Student: Which surface does the binder cover? The target is a thioredoxin-like fold domain-containing protein from Agaricomycetes, and the binder is an 88-residue minibinder.

Target sequence: MTCSSTSQPELTIFHNPSSPPSKTALKLLQDAVSRPYPPTSPKHEPLHFDLQVVEGPPTQDQLRSILSYVAPEGRTAAGSVFLSAHPAAEPEKPADVEAIPKLASQHPSALKWPIVVDWAGGRASVGNVDGVKAMLEELRKVRDGEVPPPEEYKPKGWFS

Starting binder: SLNRMIRIAERIYSPLNNQLEGIKDAIERLRRQARRASGQQRRRAIRRIRRLMRQYRRVRRPFLRINRFLKRLFNLRWRLQQAGQQPQ

Co-folded model of the target and the binder:
Amino acid sequence: MTCSSTSQPELTIFHNPSSPPSKTALKLLQDAVSRPYPPTSPKHEPLHFDLQVVEGPPTQDQLRSILSYVAPEGRTAAGSVFLSAHPAAEPEKPADVEAIPKLASQHPSALKWPIVVDWAGGRASVGNVDGVKAMLEELRKVRDGEVPPPEEYKPKGWFS
Amino acid sequence: SLNRMIRIAERIYSPLNNQLEGIKDAIERLRRQARRASGQQRRRAIRRIRRLMRQYRRVRRPFLRINRFLKRLFNLRWRLQQAGQQPQ
């Protein structure tokens, strides 16, 4: 490992350019890494994270991970988490994730856009701009030392 | 054929749905601004919300018609697939 410490957080946005909330979320994330955050405090630095933009739905395996983050009890059907009220979703609303990527590719409006994931922190926001703002606020708290980084950011044997 | 009708209906549905989502997003943003504002800024935000609500109602009507039509088409396709028939 060329870096001896925990890597910078990586956030992924699964983005639909035709979705207004997806465009809003992308702008929030891009501004957060390039401009002072919060934007009302021009004295502050941008947030520090890597942003990956994927124009398309998550893969099946990614959906399983995201489901585990947002519904850890395992009692929530995948379709109710990820699918919108689009007519294509209702008769084929699956209990599991397998059918979702194909459905979203055929009928993009059937997925709740955007999906934003903090893989290292095990957090996600599905179809919710307010959830993205909450994720950014958590990253700010870590930047400013108000909360410790997630356990995955600390290497074993940290000098404490 | 059923699949062709679905494709045509989807081309009408998608722009209307995106327009409604955009109007809802704009209204919610303006409501937050109005809660924090006073005086002329609050009054301007409220007037803009009212204009957007009128636009929303105008778009919502054709959207509901196409949404109901598209729902019937998908329900029919589902029933045909359960019976072992394939739409054309």

Tutor: It starts across a target loop carrying H86, P87 and A88, the nearby H107, and a helix carrying P20 and T24. Nothing here has been made or tested; structures and binding effects alike are computed. Each trial mutates the parent sequence, meaning the best binder so far, and is compared with it.

Student: Does the F74->Y variant bind more tightly than the parent sequence?

Tutor: No, predicted binding is weaker. F74, in the binder's second helix, rests against target H86, P87, A88 and H107. Tyrosine adds just a hydroxyl, which may be awkward to accommodate, but the variant has no reliable pose to confirm that.

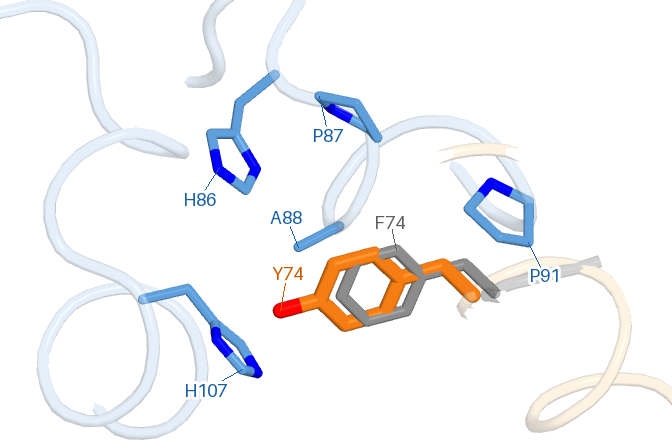
Binder F74->Y near target H86, P87, A88 and H107, with the old side chain gray, the new one orange and target residues blue. Here and below, any dashes link polar atoms that lie close in one sampled model; a bond that most other predictions lack is treated as absent in the text.

Student: Is Y13->T going to bind worse?

Tutor: Yes, far worse in the prediction. Y13, in the binder's first helix, lies against target H86 and P87. The variant cannot be placed with confidence; threonine is probably too short to replace the aromatic ring.

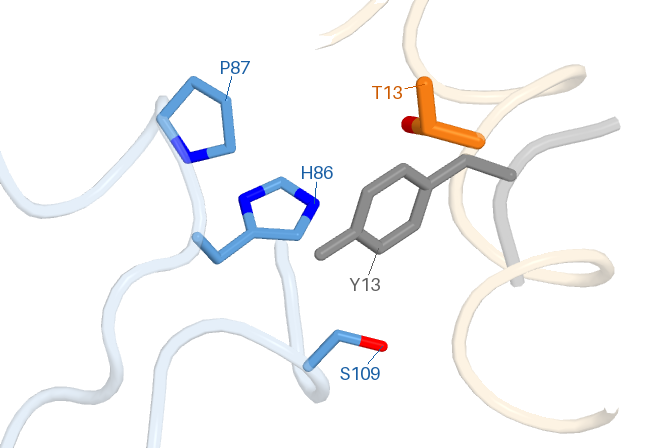
Binder Y13->T near target H86, P87 and S109.

Student: What is the expected effect of Y13->N?

Tutor: It is expected to diminish binding greatly. Again no dependable pose emerges. Asparagine can form hydrogen bonds, but presumably lacks the broad face that tyrosine offers the rings of target H86 and P87.

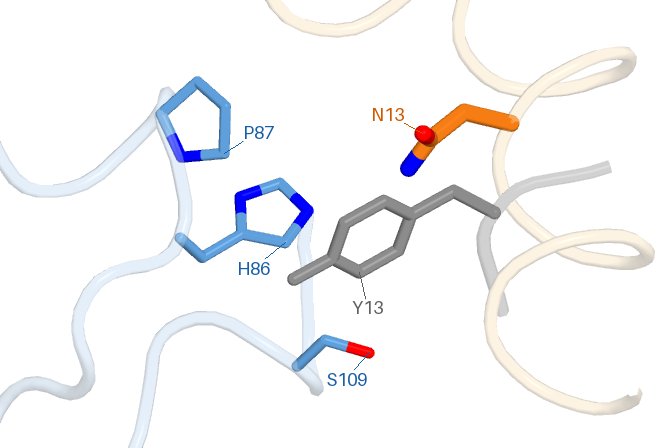
Binder Y13->N beside target H86, P87 and S109.

Student: Does E10->H make the association less stable?

Tutor: Yes, the modelled association is much less stable. In the binder's first helix, E10 hydrogen-bonds to target H86 and H107. The variant's placement is uncertain, but a carboxylate plausibly suits those two histidines better than another histidine does.

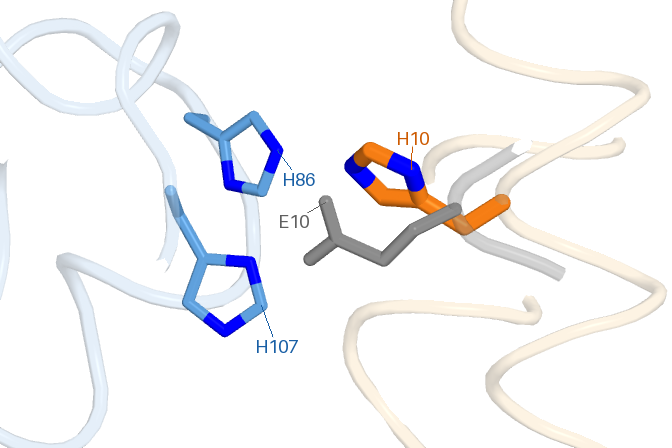
Binder E10->H with target H86 and H107.

Student: Does F74->L improve the fit at the interface?

Tutor: Yes, predicted binding improves, and the mutation is carried forward. Leucine still touches target P87 and A88 but gives up H86 and H107. Binder N67 gains contact with target P87, while binder K71 loses its salt bridge to target E90 and binder W78 leaves target P91. A smaller hydrophobic side chain may let the helix settle differently against the loop.

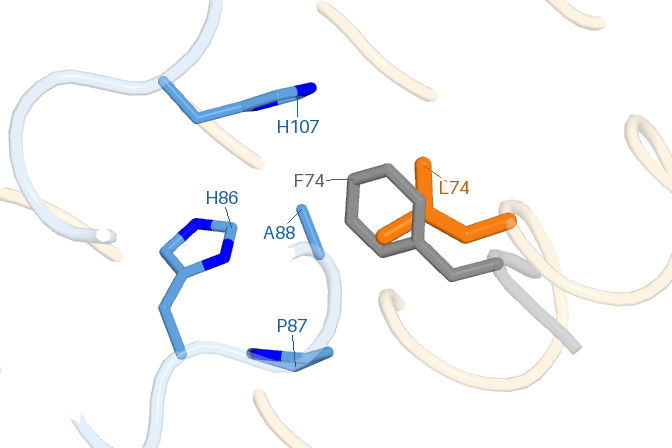
Binder F74->L near target H86, P87, A88 and H107.

Student: How does binding shift, if at all, with L70->I?

Tutor: It is predicted to shift downward. Either residue, in the binder's second helix, touches target P87, but binder Y13 now loses that proline. Isoleucine branches closer to the backbone, which may disturb the shared packing.

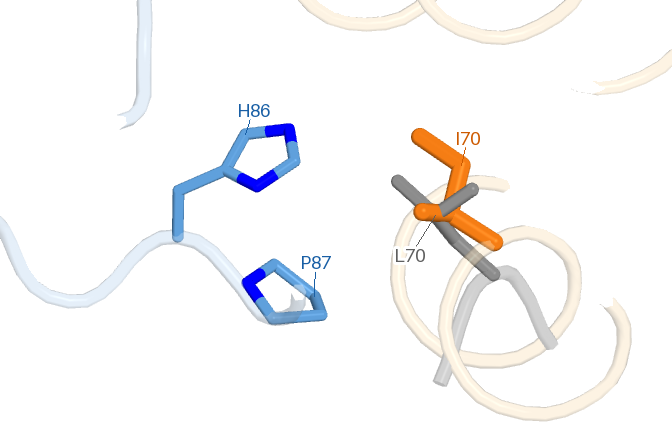
Binder L70->I beside target H86 and P87.

Student: Does the E10->D variant bind more tightly?

Tutor: Yes, it is predicted to, and it becomes the parent sequence. Aspartate keeps the hydrogen bonds to target H86 and H107, though glutamate's packing against H86 goes. The shorter side chain may hold the same charge in place with less flexibility to lose.

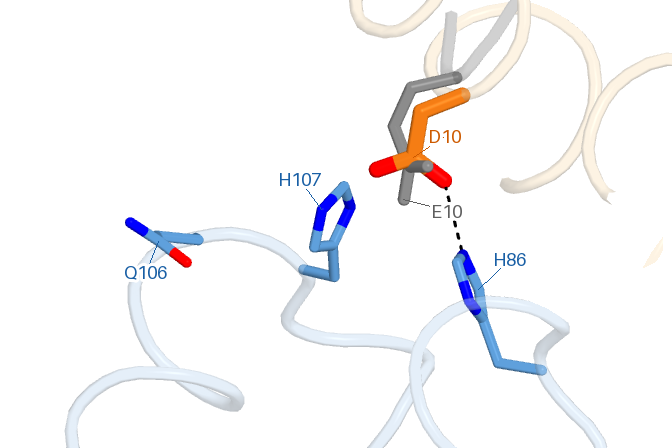
Binder E10->D with target H86, Q106 and H107.

Student: Will L70->Y bind the target worse?

Tutor: Yes, computed binding is far worse. Tyrosine reaches target H86 as well as P87, but binder D10 loses its hydrogen bond to target H107, and binder Y13 and S14 both lose target S109. Binder R32 gains contact with target K133, while binder E28 approaches the like-charged target D130. The bulky ring seems to push the interface out of register.

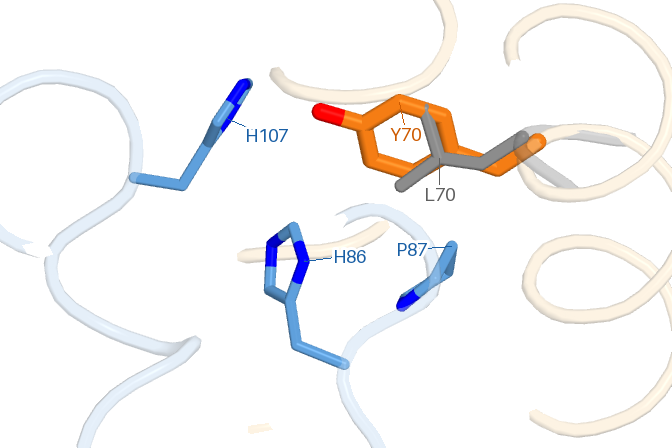
Binder L70->Y near target H86, P87 and H107.

Student: In short, what should I expect from Y13->R?

Tutor: Expect greatly diminished binding. In this parent sequence, tyrosine touches target H86, P87 and S109. Arginine retains only H86, and binder S14 loses its hydrogen bond to target S109. A long, charged chain is apparently no substitute for the ring.

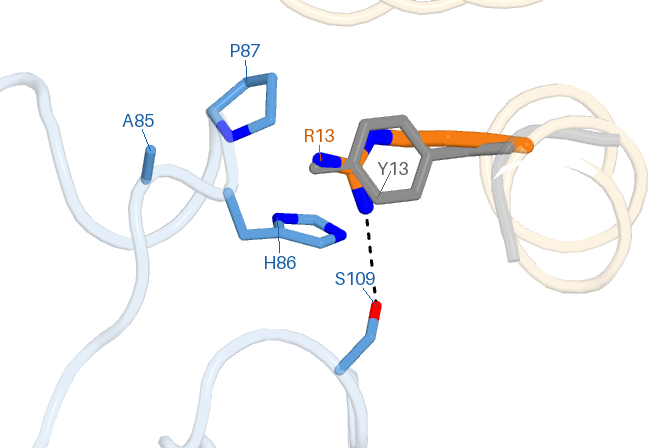
Binder Y13->R with target A85, H86, P87 and S109.

Student: Does K71->Q destabilize the association?

Tutor: Yes, it is predicted to become far less stable. K71, in the binder's second helix, leans on target P87. The variant adopts a different pose, with glutamine hydrogen-bonding to target T12 and touching target V54. Lysine may help select the original pose, though its contact alone does not explain how.

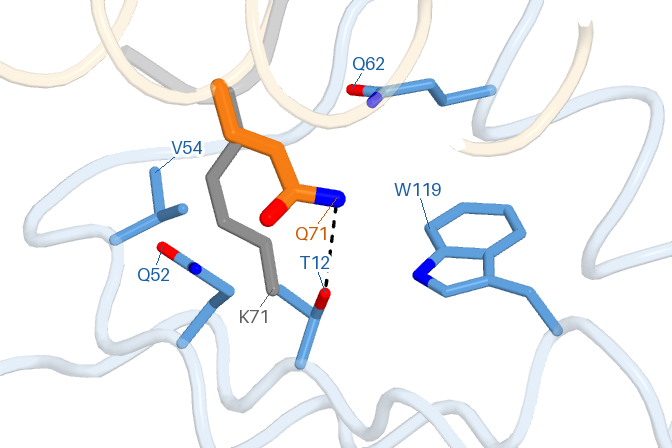
Binder K71->Q near target T12 and V54, with the old binder laid onto the new pose.

Student: Does Y13->Q improve complementarity?

Tutor: No, modelled binding worsens sharply. Glutamine only grazes target H86 and S109 and misses P87, while binder N18 loses its packing against target P20. This again suggests that the site needs tyrosine's flat surface.

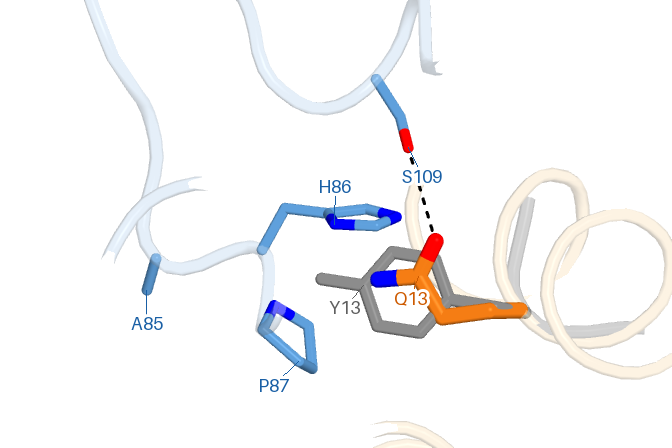
Binder Y13->Q near target A85, H86, P87 and S109.

Student: Does binding shift with the reversal L74->F?

Tutor: It hardly shifts in the prediction, so leucine stays. Phenylalanine regains target H86 and H107, while binder Y13 loses target S109, and these changes may offset each other. Leucine's earlier advantage came with glutamate at binder position 10, so it may depend on context.

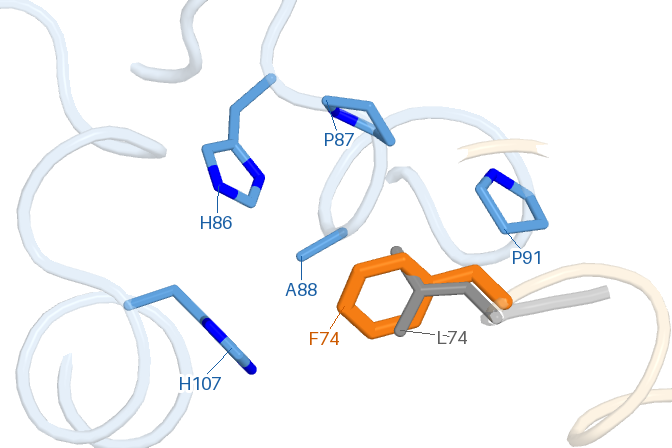
Binder L74->F beside target H86, P87, A88 and H107.

Student: Does N18->D give tighter binding than the parent sequence?

Tutor: No, computed binding is weaker. N18, in the binder's first helix, touches target P20 and hydrogen-bonds to the backbone of target S18. Aspartate keeps the packing but loses the bond, perhaps because it lacks asparagine's amide hydrogens to donate.

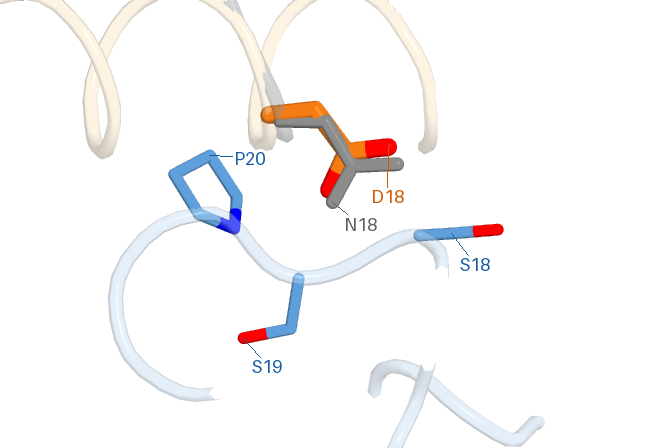
Binder N18->D with target S18, S19 and P20.

Student: Is N67->D going to bind worse?

Tutor: Yes, it is predicted to bind far worse. N67, in the binder's second helix, sits against target P87, which aspartate scarcely reaches. A charged group is probably harder than a neutral amide to place beside that nonpolar ring.

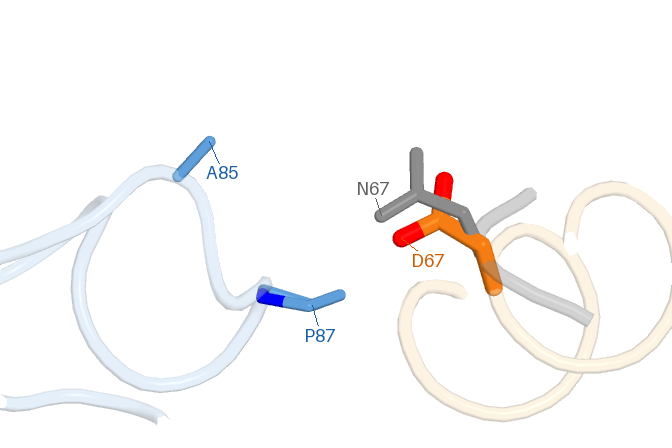
Binder N67->D near target A85 and P87.

Student: What effect is expected from S14->Y?

Tutor: A large loss of binding is expected. S14, in the binder's first helix, hydrogen-bonds to target S109. The variant has no trustworthy pose, but tyrosine is likely too big for the space serine occupies.

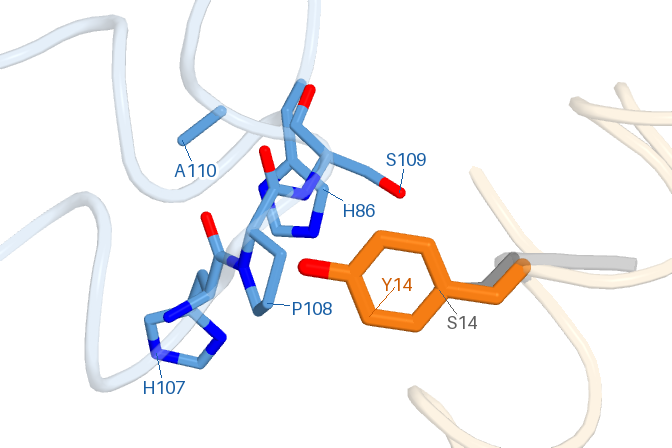
Binder S14->Y near target H86, H107 and S109, with the variant laid onto the earlier design's pose.

Student: Does N17->T make the complex less stable?

Tutor: Yes, predicted stability falls. Neither residue at this position in the binder's first helix touches the target consistently, so the contacts do not explain the result.

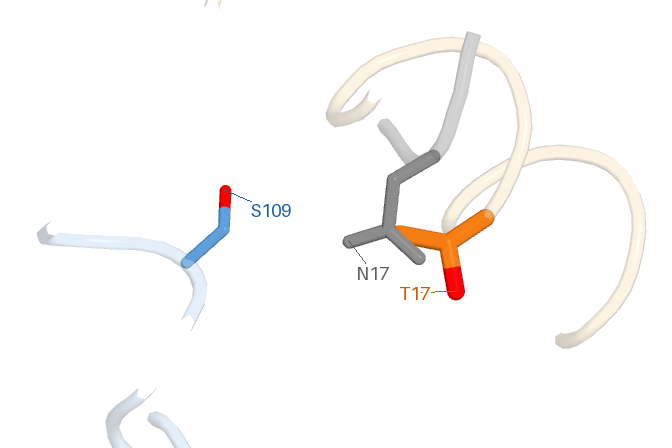
Binder N17->T with target S109.

Student: Does L70->P improve the fit?

Tutor: No, predicted binding worsens greatly. Leucine rests on target P87, whereas the proline variant cannot be reliably positioned. Proline lacks the backbone hydrogen used in helical bonding and may distort the binder's second helix.

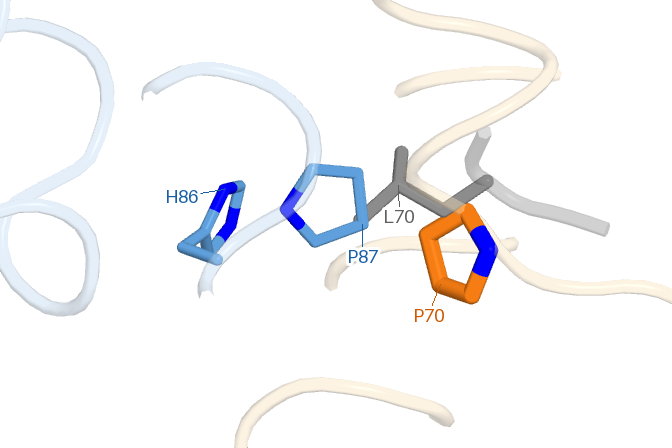
Binder L70->P near target H86 and P87, with the variant laid onto the earlier design's pose.

Student: Which way, if either, does D25->E move binding?

Tutor: Upward in the prediction, and the mutation is kept. In the parent sequence, this first-helix aspartate only brushes target P20. Glutamate lies against target P20 and P21 and hydrogen-bonds to T24, a partner aspartate had in the starting design. The extra methylene probably supplies both reach and packing surface.

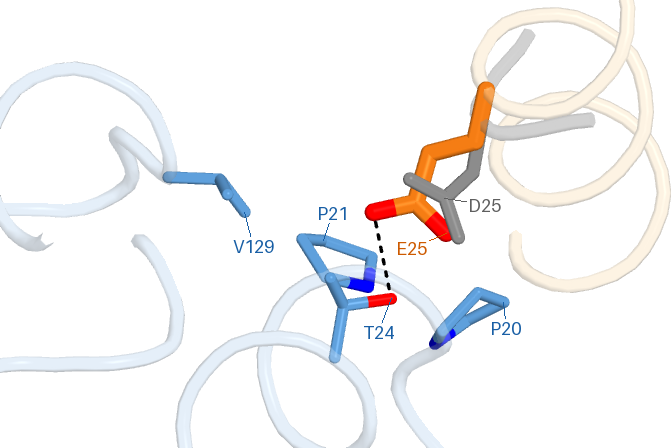
Binder D25->E with target P20, P21, T24 and V129.

Student: Which design is best overall?

Tutor: The one carrying F74->L, E10->D and D25->E. It is predicted to bind far better than the start, and its interface is modelled with confidence.

Final binder: SLNRMIRIADRIYSPLNNQLEGIKEAIERLRRQARRASGQQRRRAIRRIRRLMRQYRRVRRPFLRINRFLKRLLNLRWRLQQAGQQPQ

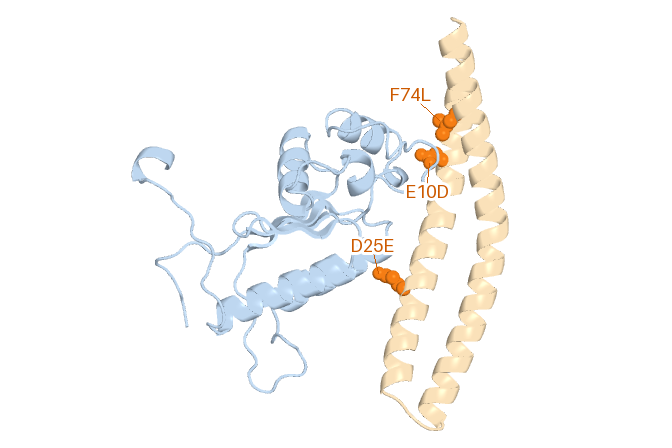
The final complex, with the target pale blue, the binder pale orange and side chains that differ from the start as orange spheres.

Student: What does this target want from a binder?

Tutor: The predictions favor close packing around target P87, supplied by binder Y13, N67, L70, K71 and L74. That means an aromatic ring at 13, a neutral amide at 67, leucine at 70 and lysine at 71. Position 74 favors a hydrophobic side chain, with leucine and phenylalanine about equal once binder D10 is present.

Around that core, they favor polar side chains of matching length: a short acid at binder 10 for target H86 and H107, a small serine at 14 for target S109, an amide at 18 for the backbone of target S18, and a longer acid at 25 for target P20, P21 and T24.

They disfavor losing the binder's ring at 13, adding tyrosine at 14, 70 or 74, turning the amides at 18 or 67 into acids, and placing isoleucine or proline at 70. Histidine at 10, threonine at 17 and glutamine at 71 also fare worse. A new contact at one position is best judged by what it costs the others.